Target, a TusA family sulfurtransferase from Phyllobacteriaceae: MKTLDLKGLKCPLPVLRLRRYLRDHAKIGEQIEVMTTDPMAQLDIPHFCNEFNQKLISSSVDKDGHVFIVEKLTDTTKDE

Starting binder, a nanobody (VHH) of 112 residues: EVQLVESGGGLVQAGGSLRLSCVASGIKSRVLFWAWYRQPPGNERDWVATIAPLYTRYADSVKGRFTVSRDNAKNTLYLQMNSLEPEDTATYYCWDFLREIWGQGTLVTVSS

Predicted starting complex, target first:
Amino acid sequence: MKTLDLKGLKCPLPVLRLRRYLRDHAKIGEQIEVMTTDPMAQLDIPHFCNEFNQKLISSSVDKDGHVFIVEKLTDTTKDE
Amino acid sequence: EVQLVESGGGLVQAGGSLRLSCVASGIKSRVLFWAWYRQPPGNERDWVATIAPLYTRYADSVKGRFTVSRDNAKNTLYLQMNSLEPEDTATYYCWDFLREIWGQGTLVTVSS
């Protein structure tokens, strides 16, 4: 499982980095661990998954922030 | 085919107000994370404001004077600029964070 270490990045930068990974590297069905510290990631990551039709598998609190598991369901690289 | 088009710029006297708009077209979903940037003549683009689904952020230089808002039904971003100062003179750009697309800009000139 790929881990995106996005601790220290201010929102919405973690969502931008996740979208770039999903666009450029991830295969459909791949699960990605996303590590964040900005408290706004609790809002941004779920909203992104919902709007861009990706699956939010889990959201948990770590010592310094939030860790998400996201599954790629659709190709998000282009709007049609 | 995705385009951002700003409008509402013009000449205004110091202390005045303007409302800028940015319309997104060519996308089937909405823009989630918008920003306004501005580029003063001969300078780099500076961040002005960000709007996300549940929060907004502002540069210190514009707090209390500028208000960012959105109309999701029209896929439109707004910037209400009050108490304008000559140092607010710039070309204002909207930005879609996730698609990484700039608008073409709208010029705001604030005269004393």
């Amino acid at each position: 499982m790929k881990t995106l270490d996005l601790k220290g990045l201010k929102c919405p930068l973690p969502v931008l980095r996740l979208r770039r990974y999903l666009r450029d590297h991830a295969k459909i069905g791949e699960q990605i661990e996303v590590m964040t510290t900005d408290p706004m990631a609790q809002l941004d990551i779920p909203h992104f998954c919902n709007e861009f039709n990706q699956k939010l598998i889990s959201s948990s609190v770590d010592k310094d922030g939030h860790v998400f598991i996201v599954e790629k369901l659709t190709d998000t690289t282009k709007d049609e | 085919e995705v385009q951002l088009v700003e409008s509402g710029g013009g000449l205004v006297q110091a202390g005045g107000s303007l409302r800028l708009s940015c319309v997104a077209s060519g996308i089937k979903s909405r823009v989630l994370f918008w920003a306004w940037y501005r580029q003063p003549p001969g300078n780099e683009r500076d961040w002005v404001a960000t709007i996300a689904p549940l929060y907004t952020r502002y540069a210190d230089s514009v707090k209390g004077r500028f208000t960012v808002s959105r109309d999701n039904a029209k896929n439109t971003l707004y910037l209400q600029m009050n108490s304008l100062e000559p140092e607010d003179t710039a070309t204002y750009y909207c930005w879609d964070f996730l698609r990484e697309i700039w608008g073409q800009g709208t010029l705001v000139t604030v005269s004393s």

The site lay mainly on the target's helices. Pro12, Val15, Leu16, Met40, Leu43, Phe48 and Phe52 offered nonpolar surface, with His47 alongside. Arg19, Arg20 and Arg23 supplied positive charge, and Asp44, Glu51 and the tail residues Asp79 and Glu80 supplied negative charge. All three CDR loops of the binder reached the target. Residues are numbered sequentially along each chain, without an antibody numbering scheme. Every structure and binding outcome here came from computational prediction, and none was measured.

Introducing Ala52Val into the binder decreased its predicted affinity for the target. This CDR2 alanine only grazed the target's Asp44, and valine did no more. Meanwhile, the binder's Phe33 lost its contact with the target's Pro12, suggesting that the branched side chain disturbed nearby packing. Ala52 stayed.

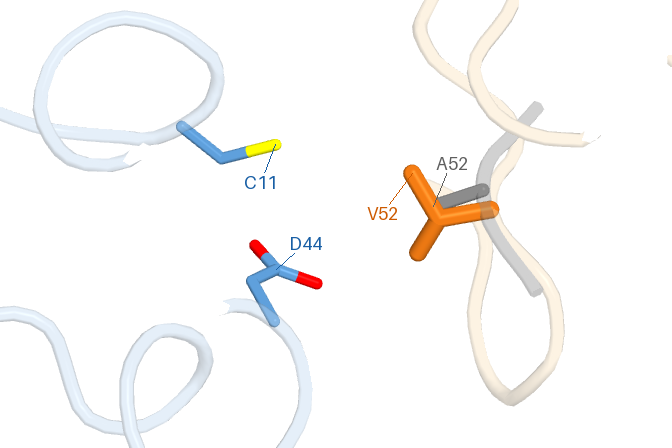
Ala52Val near the target's Cys11 and Asp44, with the old side chain gray, the new one orange and target residues blue, as in all close-ups. The close-ups each come from a single predicted structure, whose polar contacts are dashed; some don't hold up in repeat predictions, and the text doesn't count them.

For the Phe33Lys variant, predicted binding was much weaker than that of the running best, still the starting design. In CDR1, the phenylalanine ring lay against the target's Pro12, Val15 and Asp44. With lysine, the binder could not be placed reliably. A flexible, charged chain was probably a poor substitute for the ring, even with an aspartate nearby.

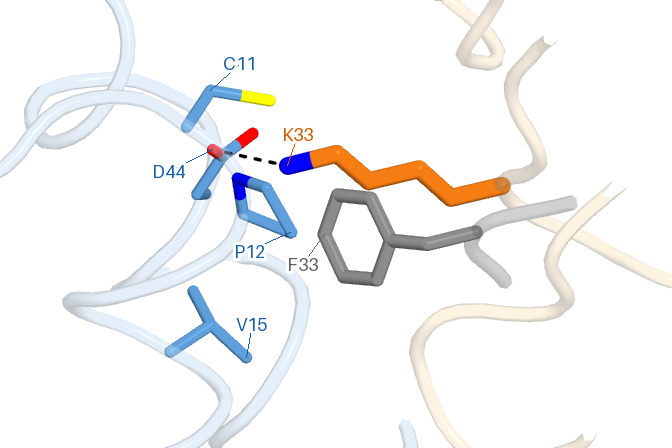
Phe33Lys with the target's Cys11, Pro12, Val15 and Asp44.

With Lys28Arg, the binder was predicted to bind about equally well. The CDR1 lysine skimmed the target's Asp79 and Glu80, while arginine settled against Glu80. Both offered a positive charge to this acidic tail, and the closer contact brought no evident benefit. Lysine was retained.

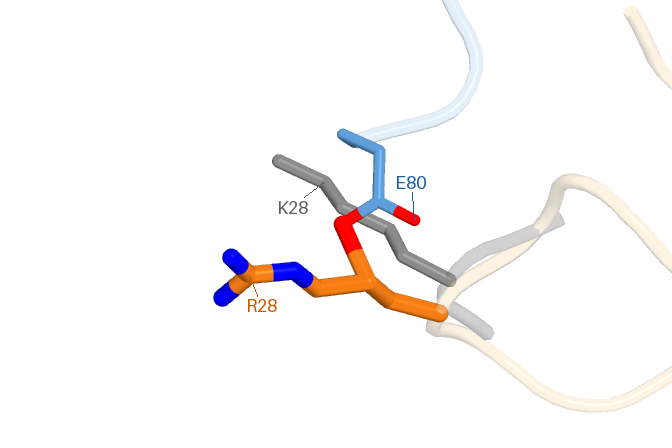
Lys28Arg beside the target's Glu80.

When the binder took on Phe33Leu, its modelled engagement with the target was severely impaired. No dependable bound arrangement emerged. Leucine preserved nonpolar character, so hydrophobicity alone seemed insufficient to replace the broad, flat ring over the target's Pro12, Val15 and Asp44. The mutation was dropped.

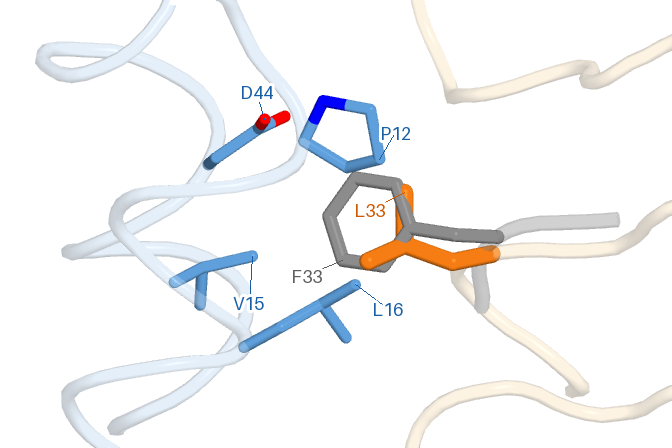
Phe33Leu with the target's Pro12, Val15, Leu16 and Asp44.

Modelling Leu54Phe suggested better binding to the target. Both side chains at this CDR2 position rested on the target's Leu43 and His47. Elsewhere, the backbone of the binder's Lys28 gained a hydrogen bond to the target's Asp79, and the binder's Arg57 lost its salt bridge to Asp38. With the local partners unchanged, the contacts did not establish the source of the gain. This variant became the running best.

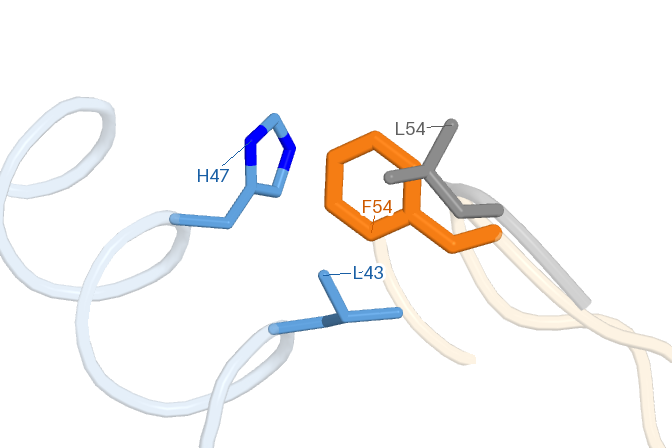
Leu54Phe beside the target's Leu43 and His47.

Introducing Lys28Thr into the new running best left its predicted affinity essentially unchanged. Threonine kept the backbone hydrogen bond to the target's Asp79 and added another through its side chain. The binder's Tyr55 also picked up the target's Cys11. The positive charge at position 28 thus appeared dispensable, but there was no gain to carry forward.

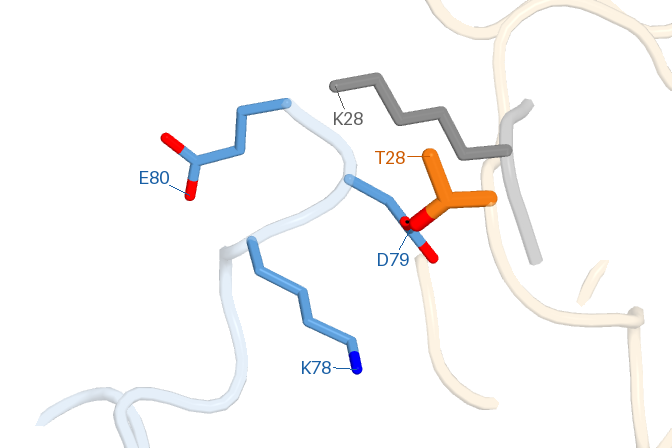
Lys28Thr with the target's Lys78, Asp79 and Glu80.

Lys28Arg was assessed again, now alongside Phe54, and its computed binding was on par with that of the running best. The backbone hydrogen bond to the target's Asp79 disappeared, and arginine only brushed Lys78, Asp79 and Glu80. That bond apparently mattered little, and lysine stayed.

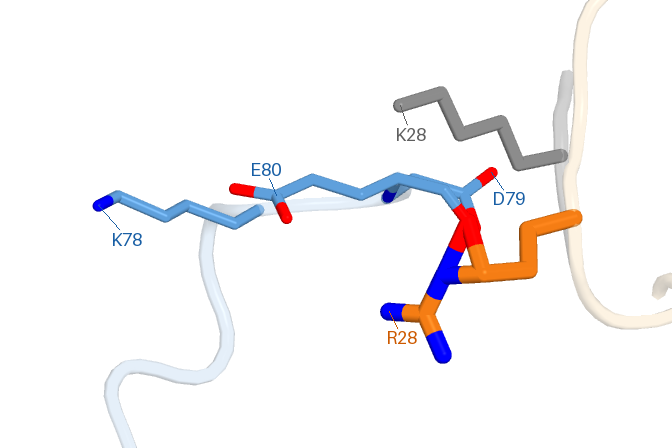
Lys28Arg near the target's Lys78, Asp79 and Glu80.

With Glu100Gly, the binder was expected to bind far worse. The CDR3 glutamate had leaned on the target's Leu16 and formed a salt bridge with Arg20, whereas glycine held no lasting contact. The cost plausibly came from removing both packing and a complementary charge at the basic helix, and glycine may also have loosened the loop. Glu100 was kept.

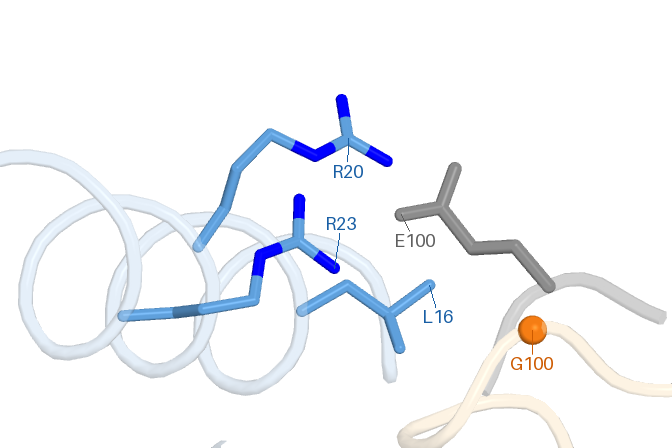
Glu100Gly with the target's Leu16, Arg20 and Arg23.

When the binder took on Leu98Val, its predicted engagement was impaired. This CDR3 leucine nestled among the target's Val15, Leu16, Arg19, Phe48 and Phe52, with a backbone hydrogen bond to Arg19. Valine kept that bond and still touched Arg19 and Phe52, but no longer reached the others. The binder's Glu100 also lost Leu16, although Arg57 regained its salt bridge to Asp38. The shorter side chain probably underfilled the pocket, and it was not adopted.

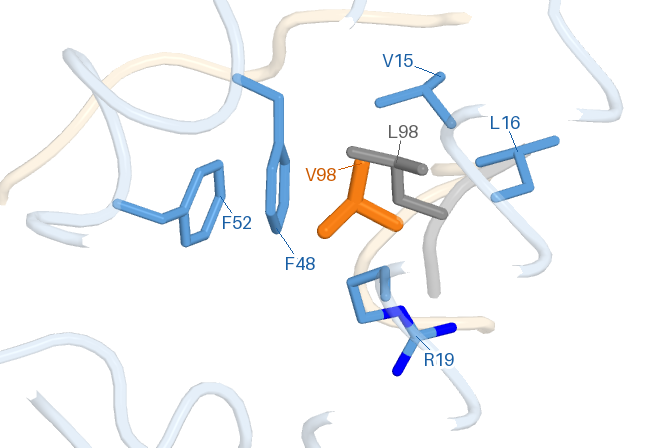
Leu98Val among the target's Val15, Leu16, Arg19, Phe48 and Phe52.

Modelling Phe33Leu, this time with Phe54 present, suggested much poorer binding. Once again the binder's position was uncertain after the ring's contacts with the target's Pro12, Val15 and Asp44 were given up. The CDR2 mutation had evidently not relieved the dependence on Phe33.

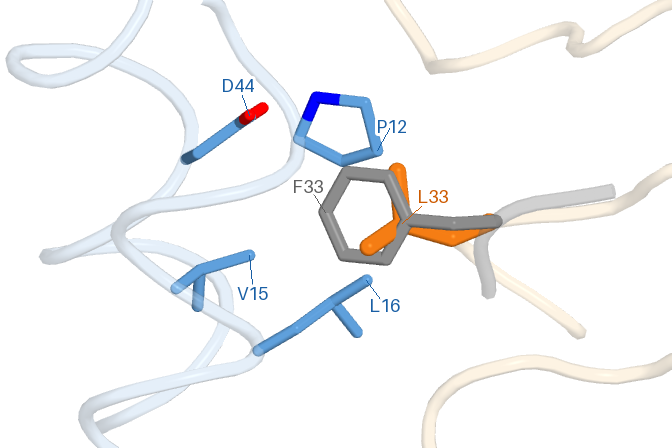
Phe33Leu in the Phe54 design, with the target's Pro12, Val15, Leu16 and Asp44.

Introducing Lys28His left the predicted affinity about where it was. Histidine lay against the target's Glu80, and the backbone bond to Asp79 was lost, as were the bonds from the binder's Ser29 and Arg99 to that aspartate. In exchange, the binder's Thr50, Tyr55 and Arg57 engaged the target's Pro12, Cys11 and Asp38, respectively. These shifts may have offset one another, and the running best stood.

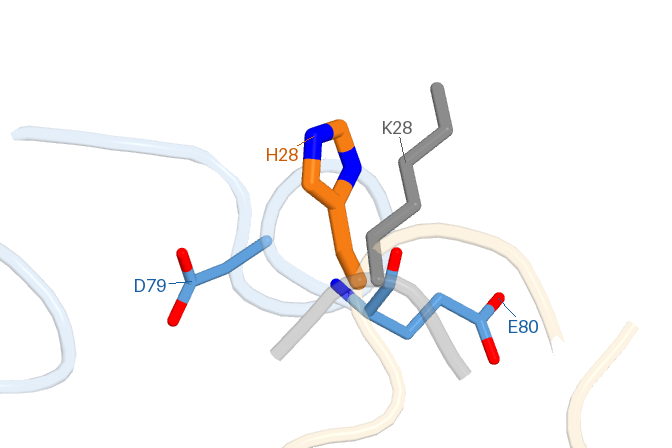
Lys28His beside the target's Asp79 and Glu80.

For the Leu98His variant, computed binding was far weaker than that of the running best. Histidine kept the backbone bond to the target's Arg19 and contacted Leu16, Arg19, Phe48 and Phe52, but missed Val15. The binder's Phe97 shifted from Pro12 to Leu16, and Glu100 lost Leu16. Although many contacts survived, a polar, rigid ring probably suited this oily pocket poorly. Taken with the valine result, this implied that both reach and nonpolar character mattered. Leucine remained.

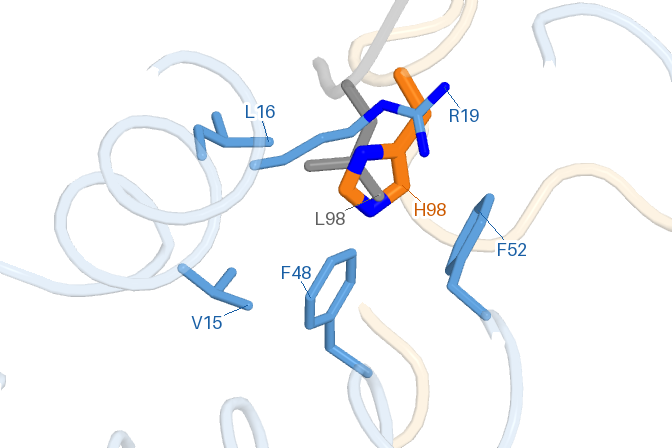
Leu98His among the target's Val15, Leu16, Arg19, Phe48 and Phe52.

With Phe54Ala, the binder was predicted to bind about as well as before. Alanine gave up the target's His47 and scarcely reached Leu43, while the binder's Arg57 recovered its salt bridge to Asp38. That bridge may have compensated, but the result argued against crediting the earlier Leu54Phe gain simply to a larger side chain. Phe54 stayed in the running best.

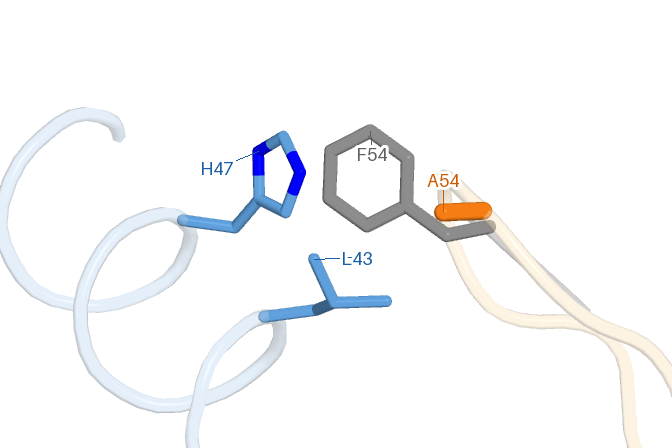
Phe54Ala beside the target's Leu43 and His47.

When the Phe54 design took on Phe33Lys, its modelled engagement was greatly impaired. As in the starting design, replacing the ring that covered the target's Pro12, Val15 and Asp44 with lysine left no trustworthy complex. There were therefore no new contacts to interpret, and the mutation was discarded.

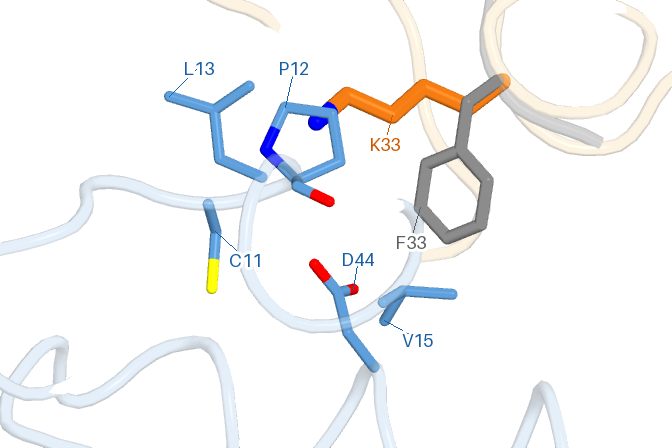
Phe33Lys laid onto the earlier design's pose, with the target's Cys11, Pro12, Leu13, Val15 and Asp44.

Modelling Phe33Gln suggested poorer binding. Glutamine held on to the target's Pro12 but lost Val15 and Asp44, while the binder's Tyr55 gained Cys11. It seemed to cover only part of the ring's footprint. The contacts did not explain why this polar residue cost less than leucine had. Phe33 was retained.

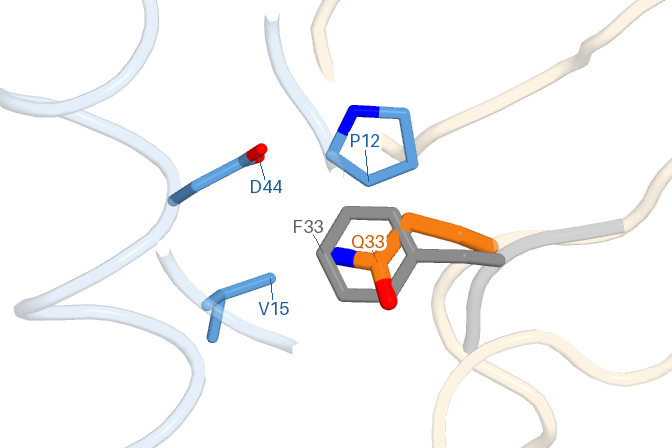
Phe33Gln with the target's Pro12, Val15 and Asp44.

Introducing Tyr55Asn greatly increased the binder's predicted affinity. The CDR2 tyrosine had pressed against the target's Met40 and Asp44 and hydrogen bonded to Asp44, whereas asparagine made only glancing contact with Met40. In CDR1, the binder's Ser29 gained contacts with the target's Glu51 and Phe52 and a hydrogen bond to the Glu51 backbone, while Lys28 lost its backbone bond to Asp79. One possible reading was that the bulky tyrosine had kept the binder from seating well, despite its own contacts. This variant became the running best.

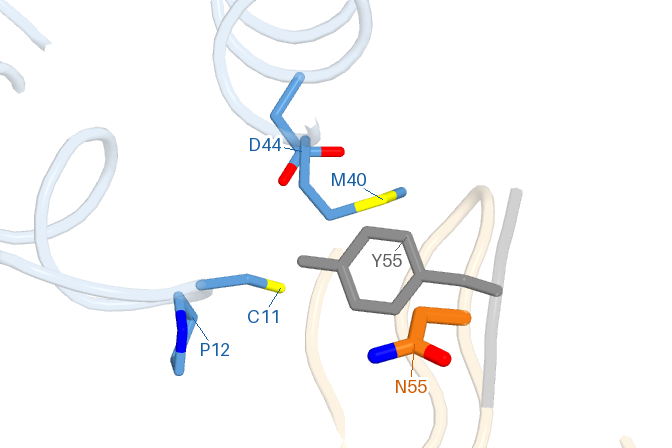
Tyr55Asn with the target's Cys11, Pro12, Met40 and Asp44.

For the Ile27Leu variant, predicted binding was on par with that of the new running best. The CDR1 isoleucine lay just within reach of the target's Asp79, and leucine made no persistent contact. The binder's Arg99 gained contact with the target's Phe52. Exchanging similar side chains at the rim seemed to matter little, and isoleucine stayed.

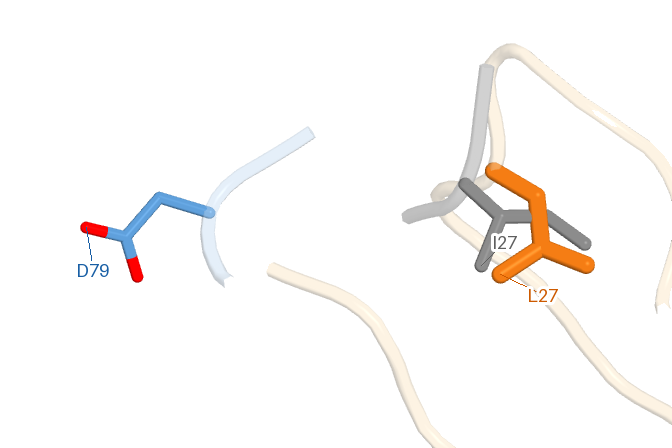
Ile27Leu near the target's Asp79.

With Lys28Thr in the Asn55 design, the binder was expected to bind about equally well. Lysine had been resting on the target's Glu80, while threonine formed backbone and side-chain hydrogen bonds to Asp79. The binder's Arg99 again met the target's Phe52. Bonds to a probably mobile, solvent-exposed tail may add little over bonds to water, and the mutation was not kept.

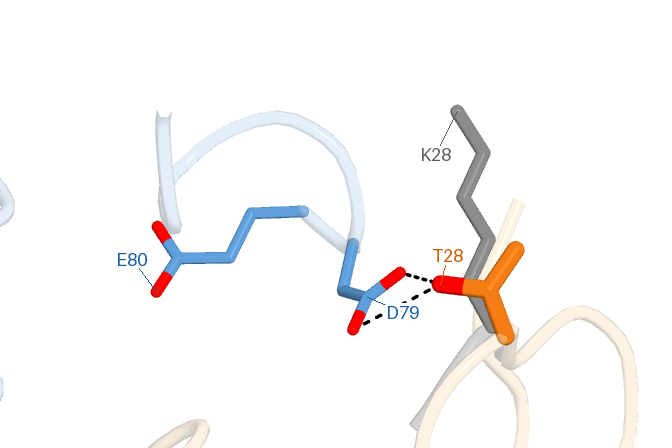
Lys28Thr in the Asn55 design, with the target's Asp79 and Glu80.

When the binder took on Ser29Leu, its predicted engagement was enhanced. This CDR1 serine had touched the target's Glu51 and Phe52 and hydrogen bonded to the Glu51 backbone. Leucine gave up Glu51, lay against Phe52 and made a backbone hydrogen bond to Asp79. The binder's Arg30 lost its backbone bond and packing with Glu51, and Leu32 lost the target's His47. A larger nonpolar side chain against Phe52 plausibly outweighed those losses. This variant became the running best.

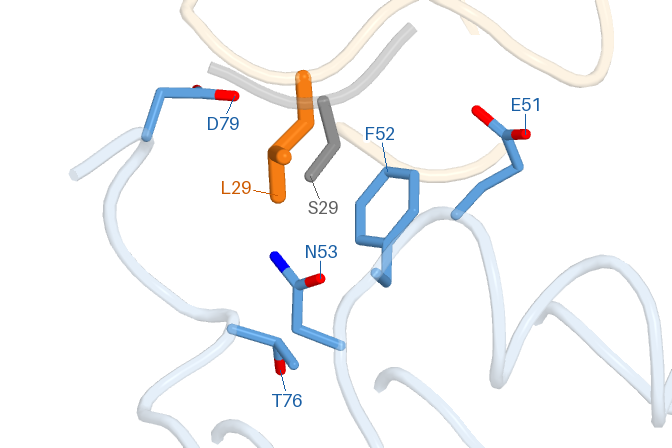
Ser29Leu with the target's Glu51, Phe52, Asn53, Thr76 and Asp79.

The best design overall carried Ser29Leu/Leu54Phe/Tyr55Asn. It was predicted to bind far better than the starting design, with a confidently modelled interface.

Final binder: EVQLVESGGGLVQAGGSLRLSCVASGIKLRVLFWAWYRQPPGNERDWVATIAPFNTRYADSVKGRFTVSRDNAKNTLYLQMNSLEPEDTATYYCWDFLREIWGQGTLVTVSS

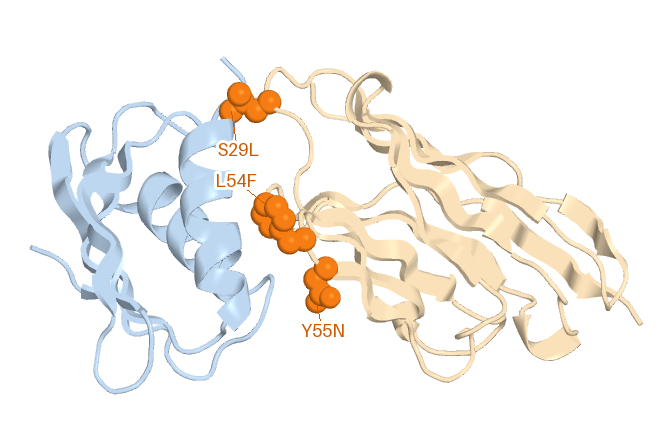
The whole final complex, with the target pale blue, the binder pale orange and the side chains that differ from the start as orange spheres.

For this target, the predictions favored a nonpolar core flanked by complementary charges. The interface depended on the binder's Phe33 covering the target's Pro12, Val15 and Asp44, on Leu98 filling the pocket of Val15, Leu16, Arg19, Phe48 and Phe52, and on an acidic Glu100 facing Arg20 and Arg23. The binder's Arg30 and Arg99 paired with the target's Glu51 and Asp79, and Leu32, Pro53 and Phe97 added packing, though none of these positions was varied.

Around that core, the predictions favored leucine over serine at binder position 29, against the target's Phe52, and the smaller asparagine over tyrosine at 55, near Met40. At 54, phenylalanine outperformed leucine, but alanine did about as well as phenylalanine. Positions 27 and 28 tolerated every substitution tried, and extra hydrogen bonds from 28 to the acidic tail brought no predicted gain. The changes to avoid were replacing the ring at 33, shortening the leucine at 98 or making it polar, removing the glutamate side chain at 100, and enlarging Ala52 to valine.